# Designing a nanobody against an SCP2 domain-containing protein

The target is an SCP2 domain-containing protein from an Acidimicrobiia bacterium.

Target sequence: MVEQARYLSDEWFGLNLRAASGWPEQPGVDCSVNYEVAGAPDGKVRYHAVIRDGRLVEMAAGKLADADVSIIYKYADARAEISAGQHPDLAYMSGQMKLEGDYARWVFGLRPLLDSAEYDAFRSTLAESTEF

Starting nanobody, numbered sequentially along the chain: QVQLVESGGGLVQAGGSLRLSCAASGFTISNSLMAWYRQAPGKEREWVAAITSKRGLTKYADSVKGRFTISRDNAKNTVYLQMNSLKPEDTAVYYCYVVKRGKYWGQGTQVTVSA

All structures and binding outcomes here are computed predictions, and none has been measured.

## CDR3 and its CDR1 neighbour

Problem: Does K100->Y/R101->E, in the binder's CDR3, compromise predicted recognition of the target?

Solution: No, predicted recognition improves, and this design becomes the baseline, the best so far, on which further swaps are made. Both positions only graze target F108, before and after, so contacts do not explain the gain. Removing two positive charges and adding a negative one may suit this acidic target, but neither swap can be credited alone.

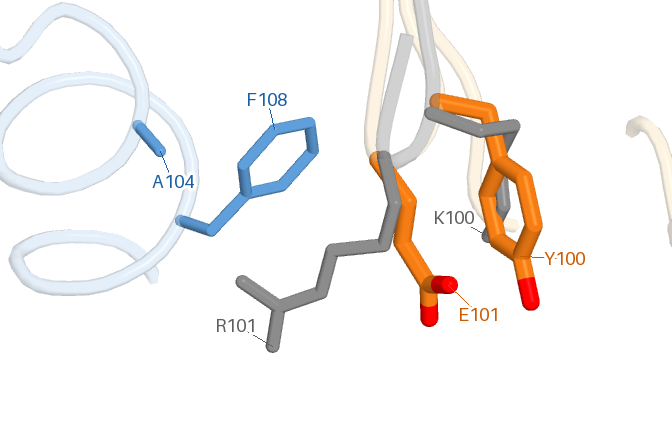
Binder swaps K100->Y/R101->E near target A104 and F108, with old side chains gray, new ones orange and target residues blue. In every panel, a dashed line is a polar contact in that particular model; the description keeps to bonds found in a majority of the models.

Problem: In which direction does predicted affinity move with A35->Y/Y97->I, in CDR1 and CDR3?

Solution: Sharply downward. Binder A35 and Y97 both rest against target M93. The new Y35 still does, but I97 has no stable contact. Binder A50 reaches M93 and K54 reaches target D115, while Y37 loses its hydrogen bond to the M93 backbone, V99 leaves M93 and K103 leaves target Y103. Redistributing bulk probably spoils the fit around the methionine.

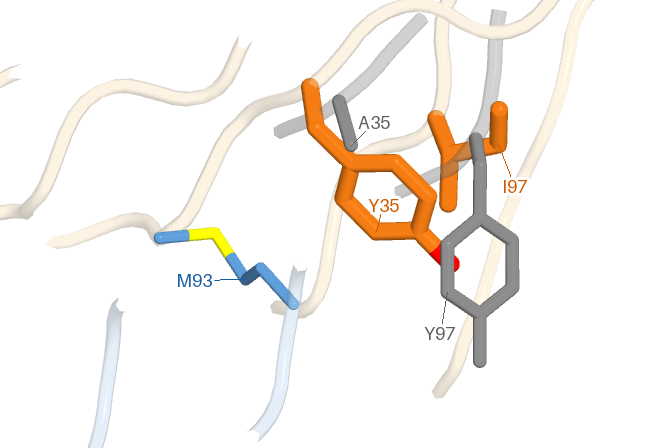
Binder swaps A35->Y/Y97->I beside target M93.

Problem: True or false: G102->M in CDR3 would boost predicted affinity.

Solution: False; it stays about level, and the baseline keeps its glycine. Either residue merely brushes target Y103, so the added hydrophobic side chain apparently finds little to bury itself against.

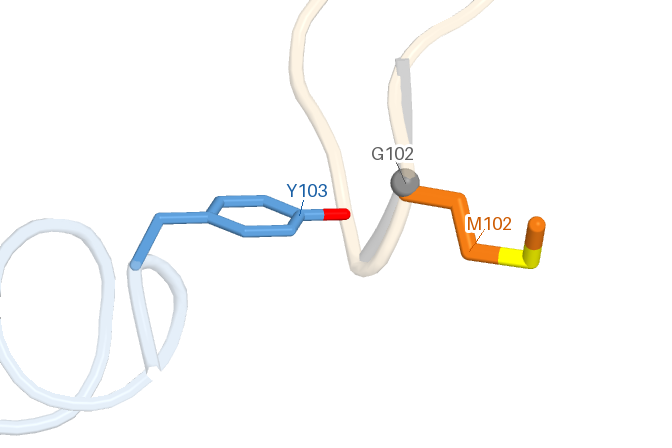
Binder swap G102->M near target Y103.

## CDR2 and the tip of CDR3

Problem: What is T52->K, in CDR2, likely to do to binding?

Solution: It is predicted to diminish it greatly. The binder's compact threonine sits against target D89 and L90, whereas the lysine design yields no reliable bound arrangement. A positive charge near an aspartate looks attractive, but there may be no room for so long a side chain.

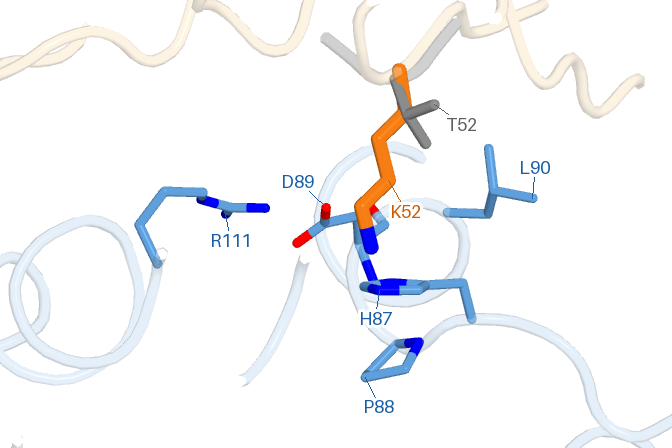
Binder swap T52->K, laid onto the earlier design's pose, with target H87, P88, D89, L90 and R111.

Problem: Does the T52->G/S53->V design retain less predicted affinity than the baseline?

Solution: Yes, much less. Glycine all but gives up the threonine's contacts with target D89 and L90. Binder V53, more engaged than the serine, meets target R111 and hydrogen-bonds to D89 through its backbone. Binder L33 gains target Y92 and V107, and the salt bridge to target D120 passes from R55 to K54. These additions may reflect a loop displaced once T52 is gone.

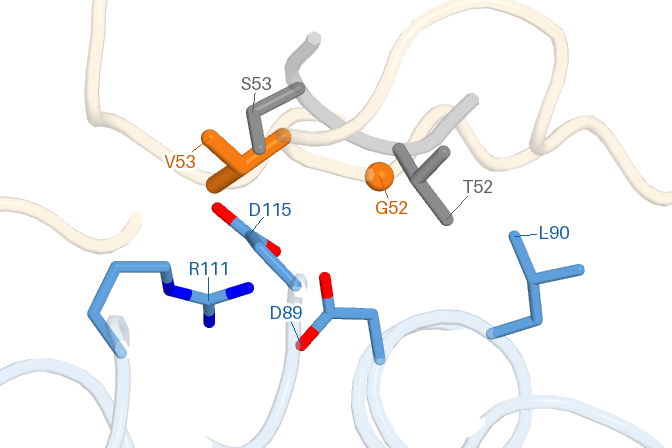
Binder swaps T52->G/S53->V with target D89, L90, R111 and D115.

Problem: Does Y100->V, in CDR3, compromise modelled recognition?

Solution: Yes, modelled recognition suffers, and the baseline keeps Y100. Both side chains make only glancing contact with target F108, which leaves the loss unexplained. Tyrosine may support the loop's shape better than the beta-branched valine does.

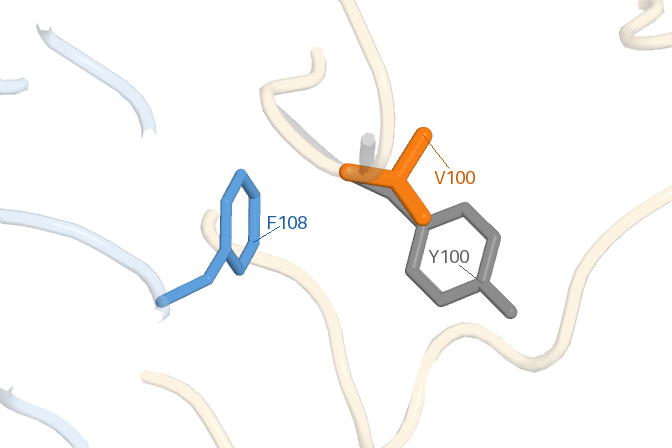
Binder swap Y100->V near target F108.

Problem: Which way does computed affinity go with L57->F/G102->V, in CDR2 and CDR3?

Solution: Essentially nowhere, so the baseline stands. Binder F57 preserves the leucine's contact with target H87 and extends to D120, while S53 gains a hydrogen bond to target D115. Binder V102 remains as marginal to target Y103 as glycine was. The larger hydrophobic residues seem to fit without adding much.

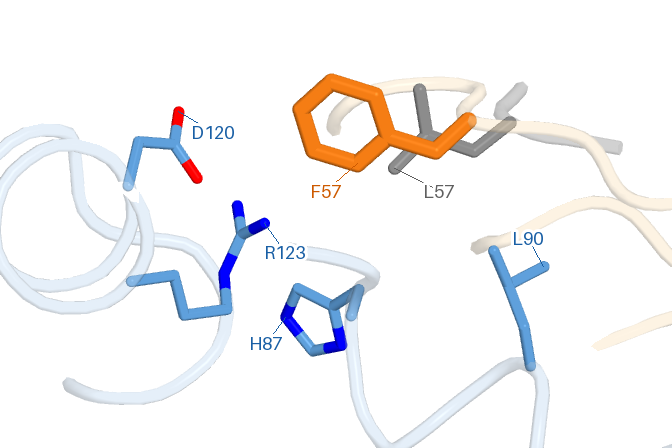
Binder swap L57->F with target H87, L90, D120 and R123.

Problem: True or false: R55->K in CDR2 would raise expected affinity.

Solution: False; expected affinity holds roughly steady, and the baseline retains arginine. Both long, positive side chains form a salt bridge with target D120, which probably makes them interchangeable here.

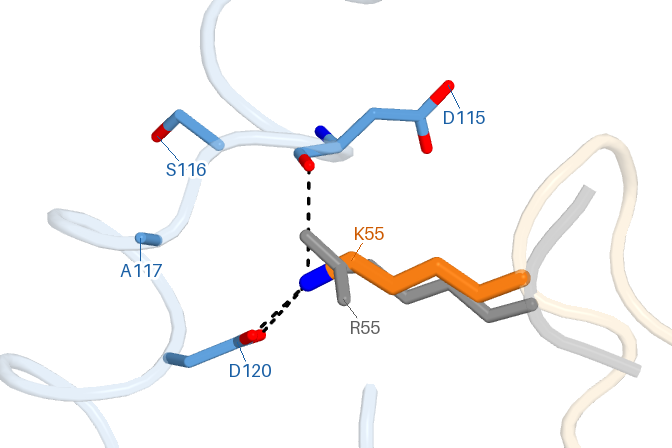
Binder swap R55->K with target D115, S116, A117 and D120.

Problem: What should R55->K/G102->D do to binding?

Solution: Next to nothing is predicted, and neither swap is kept. Binder K55 again maintains the bridge to target D120. Binder D102 turns glycine's faint contact with target Y103 into a hydrogen bond, and K54 settles against target D115. A hydrogen bond at the rim may do little more than replace one made with water.

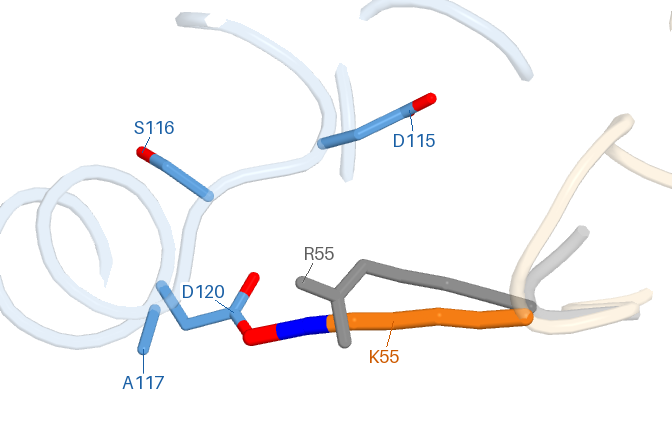
Binder swap R55->K beside target D115, S116, A117 and D120.

## CDR1 and the loops beside it

Problem: Does the design with M34->A/S53->T, in CDR1 and CDR2, hold less predicted affinity than the baseline?

Solution: No, it holds more and becomes the new baseline. Binder S53 scarcely reached target R111 and D115; threonine lies against R111 and hydrogen-bonds to D115. Adding a methyl while keeping a hydroxyl plausibly suits this charged patch. Position 34 stays at the fringe of target M93, but its smaller side chain could contribute indirectly, so the credit is shared.

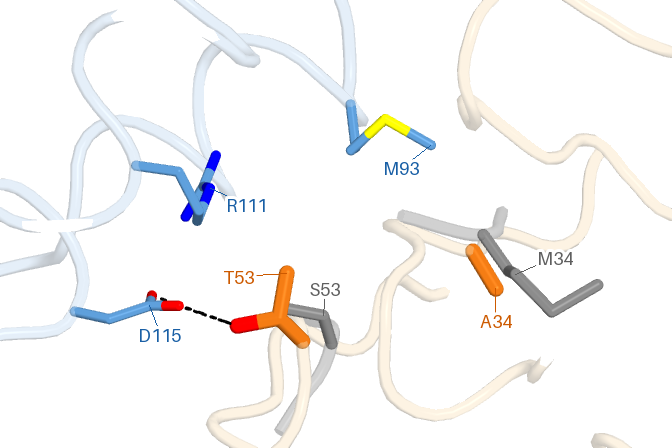
Binder swaps M34->A/S53->T with target M93, R111 and D115.

Problem: Does L33->I/T58->S, in CDR1 and CDR2, compromise predicted recognition?

Solution: Yes, severely. Binder I33 contacts target D89 and M93 as leucine did, and position 58 remains peripheral to target L90. The losses appear nearby: binder T52 leaves L90, and T53 drops its hydrogen bond to target D115. Isoleucine's earlier branch point may nudge CDR2, although the serine could also be responsible.

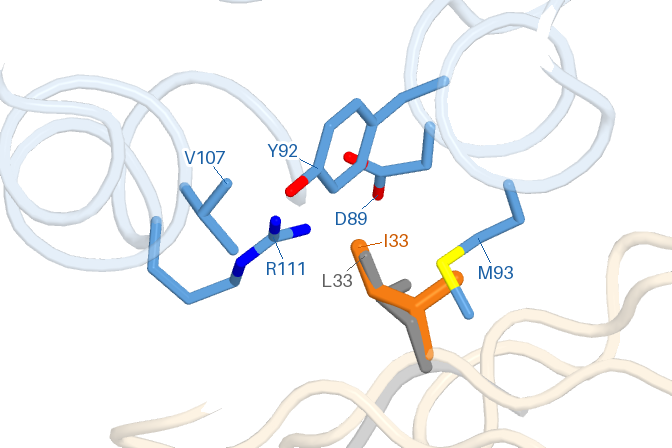
Binder swap L33->I with target D89, Y92, M93, V107 and R111.

Problem: Where does modelled affinity head with R55->N/V99->Y, in CDR2 and CDR3?

Solution: Steeply downward, with no trustworthy placement on the target. In the baseline, binder R55 touches target D115 and pairs with D120, while V99 nestles among target Y92, M93 and F108. Asparagine cannot form that salt bridge, and tyrosine may overfill the valine's hydrophobic niche. The two effects cannot be separated.

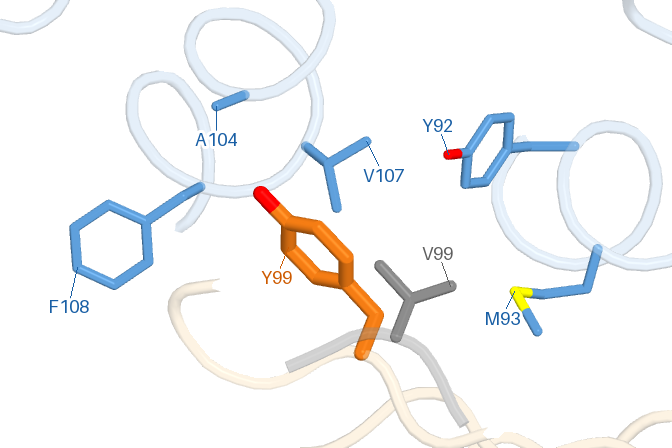
Binder swap V99->Y with target Y92, M93, A104, V107 and F108.

Problem: True or false: L33->N/Y97->N, in CDR1 and CDR3, would boost computed affinity.

Solution: False; computed affinity goes down. Binder N33 keeps the leucine's contacts with target D89 and M93, but N97 hardly reaches the methionine that tyrosine leaned on. Binder T53 also loses its hydrogen bond to target D115. Small polar amides are probably poorer partners for M93 than leucine and an aromatic ring.

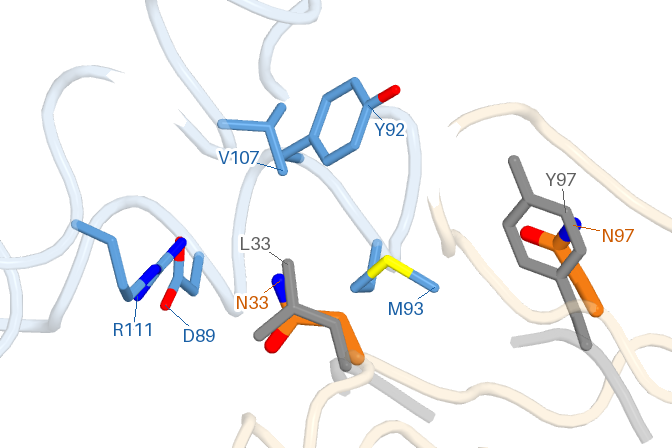
Binder swaps L33->N/Y97->N with target D89, Y92, M93, V107 and R111.

Problem: What is N31->G, in CDR1, likely to do to binding?

Solution: It is predicted to enhance it, and the swap joins the baseline. Neither residue has a lasting contact with the target, and the design even loses binder T52's contact with target L90 and T53's hydrogen bond to target D115. Those two interactions therefore look dispensable. Contacts do not account for the gain; glycine may allow CDR1 a more comfortable backbone conformation.

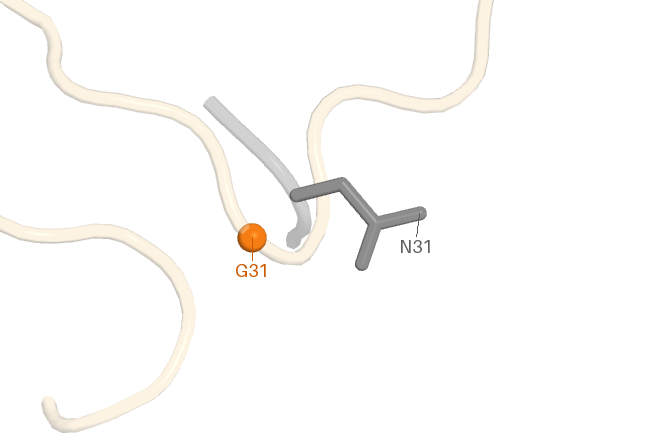
Binder swap N31->G, with no target residue close enough to be drawn.

## CDR2 and the interface rim

Problem: Does the design with R55->Y/K103->W, in CDR2 and CDR3, retain less expected affinity than the baseline?

Solution: Yes, far less. Binder R55 pairs with target D120, though close to the like-charged target R123; Y55 makes no persistent contact. Binder W103 trades the lysine's packing against target Y103 for a hydrogen bond to target Y92, and K54 picks up target D115. The bulky rings may be poor substitutes for flexible, charged chains, but either swap could dominate.

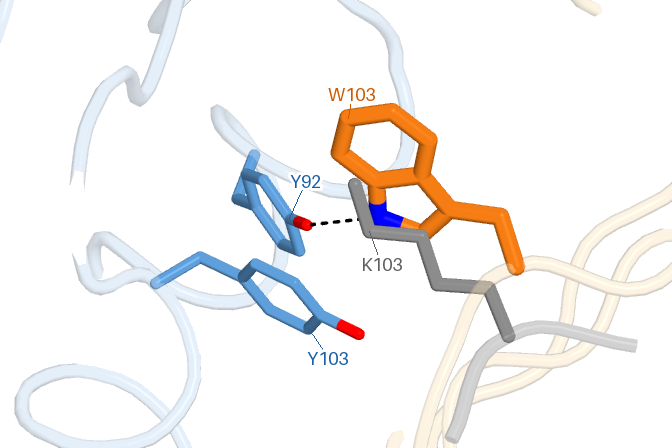
Binder swap K103->W with target Y92 and Y103.

Problem: Does R55->L/G102->F, in CDR2 and CDR3, compromise computed recognition?

Solution: No, it is largely unaffected, and the baseline stays. Binder L55 rests on target D115, giving up both the bridge to D120 and the repulsion from R123, which may partly cancel. Binder F102 only skims target Y103. Binder L33 gains target V107, and V99 exchanges target F108 for Y103 and V107. The salt bridge appears replaceable, at least in this combination.

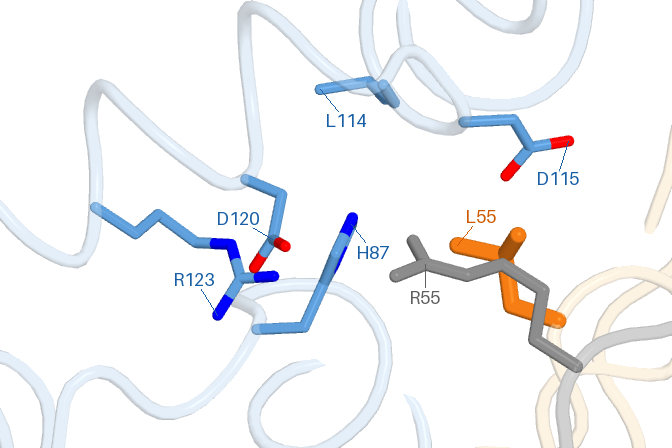
Binder swap R55->L with target H87, L114, D115, D120 and R123.

Problem: In which direction does predicted affinity move with L57->P, in CDR2?

Solution: Far downward. Leucine lies against target H87, while proline loses that contact and only brushes target L90. Binder R55 parts from target D120 and R123. Binder L33 gains target Y92, and T52 and T53 regain target L90 and D115, without rescuing the design. Proline's short, rigid ring probably both uncovers the histidine and reshapes CDR2.

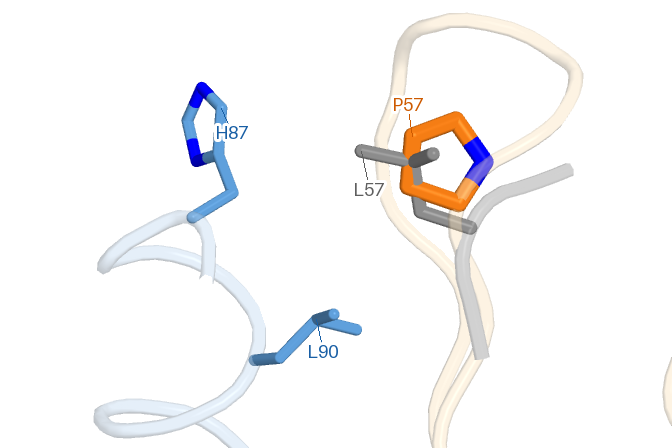
Binder swap L57->P with target H87 and L90.

Problem: True or false: I51->D/T58->V in CDR2 would boost modelled affinity.

Solution: False; it falls sharply. Both positions remain marginal, with 51 moving from target L90 toward M93 and 58 staying near L90. Binder R55 again leaves target D120 and R123, while L33 gains target V107, T52 regains L90 and T53 hydrogen-bonds to target R111. Residue 51 usually points into a nanobody's core, so a charge there may distort the loop, though the swaps are not tested separately.

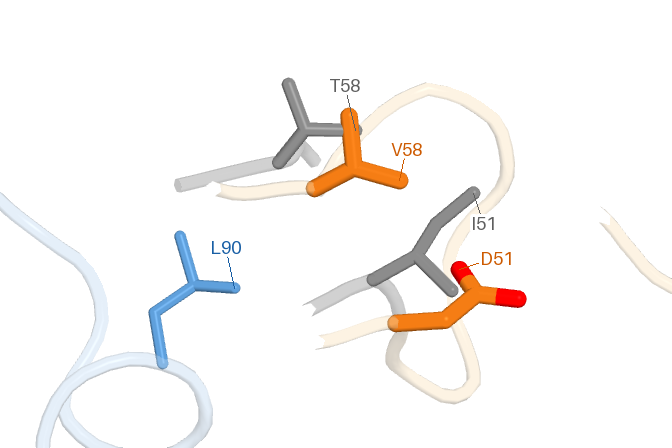
Binder swaps I51->D/T58->V near target L90.

## What this target wants from a binder

The best design carries N31->G/M34->A/S53->T/K100->Y/R101->E. It is predicted to bind far better than the starting nanobody, with a confidently modelled interface.

Final sequence: QVQLVESGGGLVQAGGSLRLSCAASGFTISGSLAAWYRQAPGKEREWVAAITTKRGLTKYADSVKGRFTISRDNAKNTVYLQMNSLKPEDTAVYYCYVVYEGKYWGQGTQVTVSA

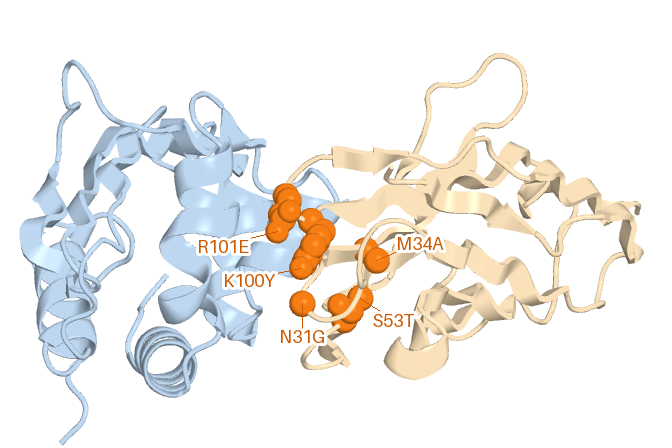
The whole final complex, with the target pale blue, the binder pale orange and side chains that differ from the start as orange spheres.

The predictions favor preserving the cluster around target M93: binder L33, a small A35, an aromatic Y97 and a compact V99, which also meets target Y92 and F108. Binder Y37 hydrogen-bonds to the M93 backbone. Beside it, binder W47 covers target S94, and K59 touches target Q86 and L90 and hydrogen-bonds to Q96; these three framework and CDR2 residues were never varied.

In CDR2, they favor threonine at 52 against target D89 and leucine or phenylalanine at 57 against target H87. Arginine or lysine at 55 pairs with target D120, although leucine is tolerated alongside F102. In CDR3, binder K103 against target Y103 is worth keeping, while position 102 accepts varied side chains without benefit.

The predicted gains come from outside the central cluster: G31, A34 with T53, and Y100 with E101. The predictions argue against lysine at 52, proline at 57 and valine at 100 and, less certainly because the swaps came in pairs, against bulk at 35, 99 or 103, replacing L33 or Y97, glycine at 52 and a charge at 51. Extra contacts alone are a poor guide to which design they favor.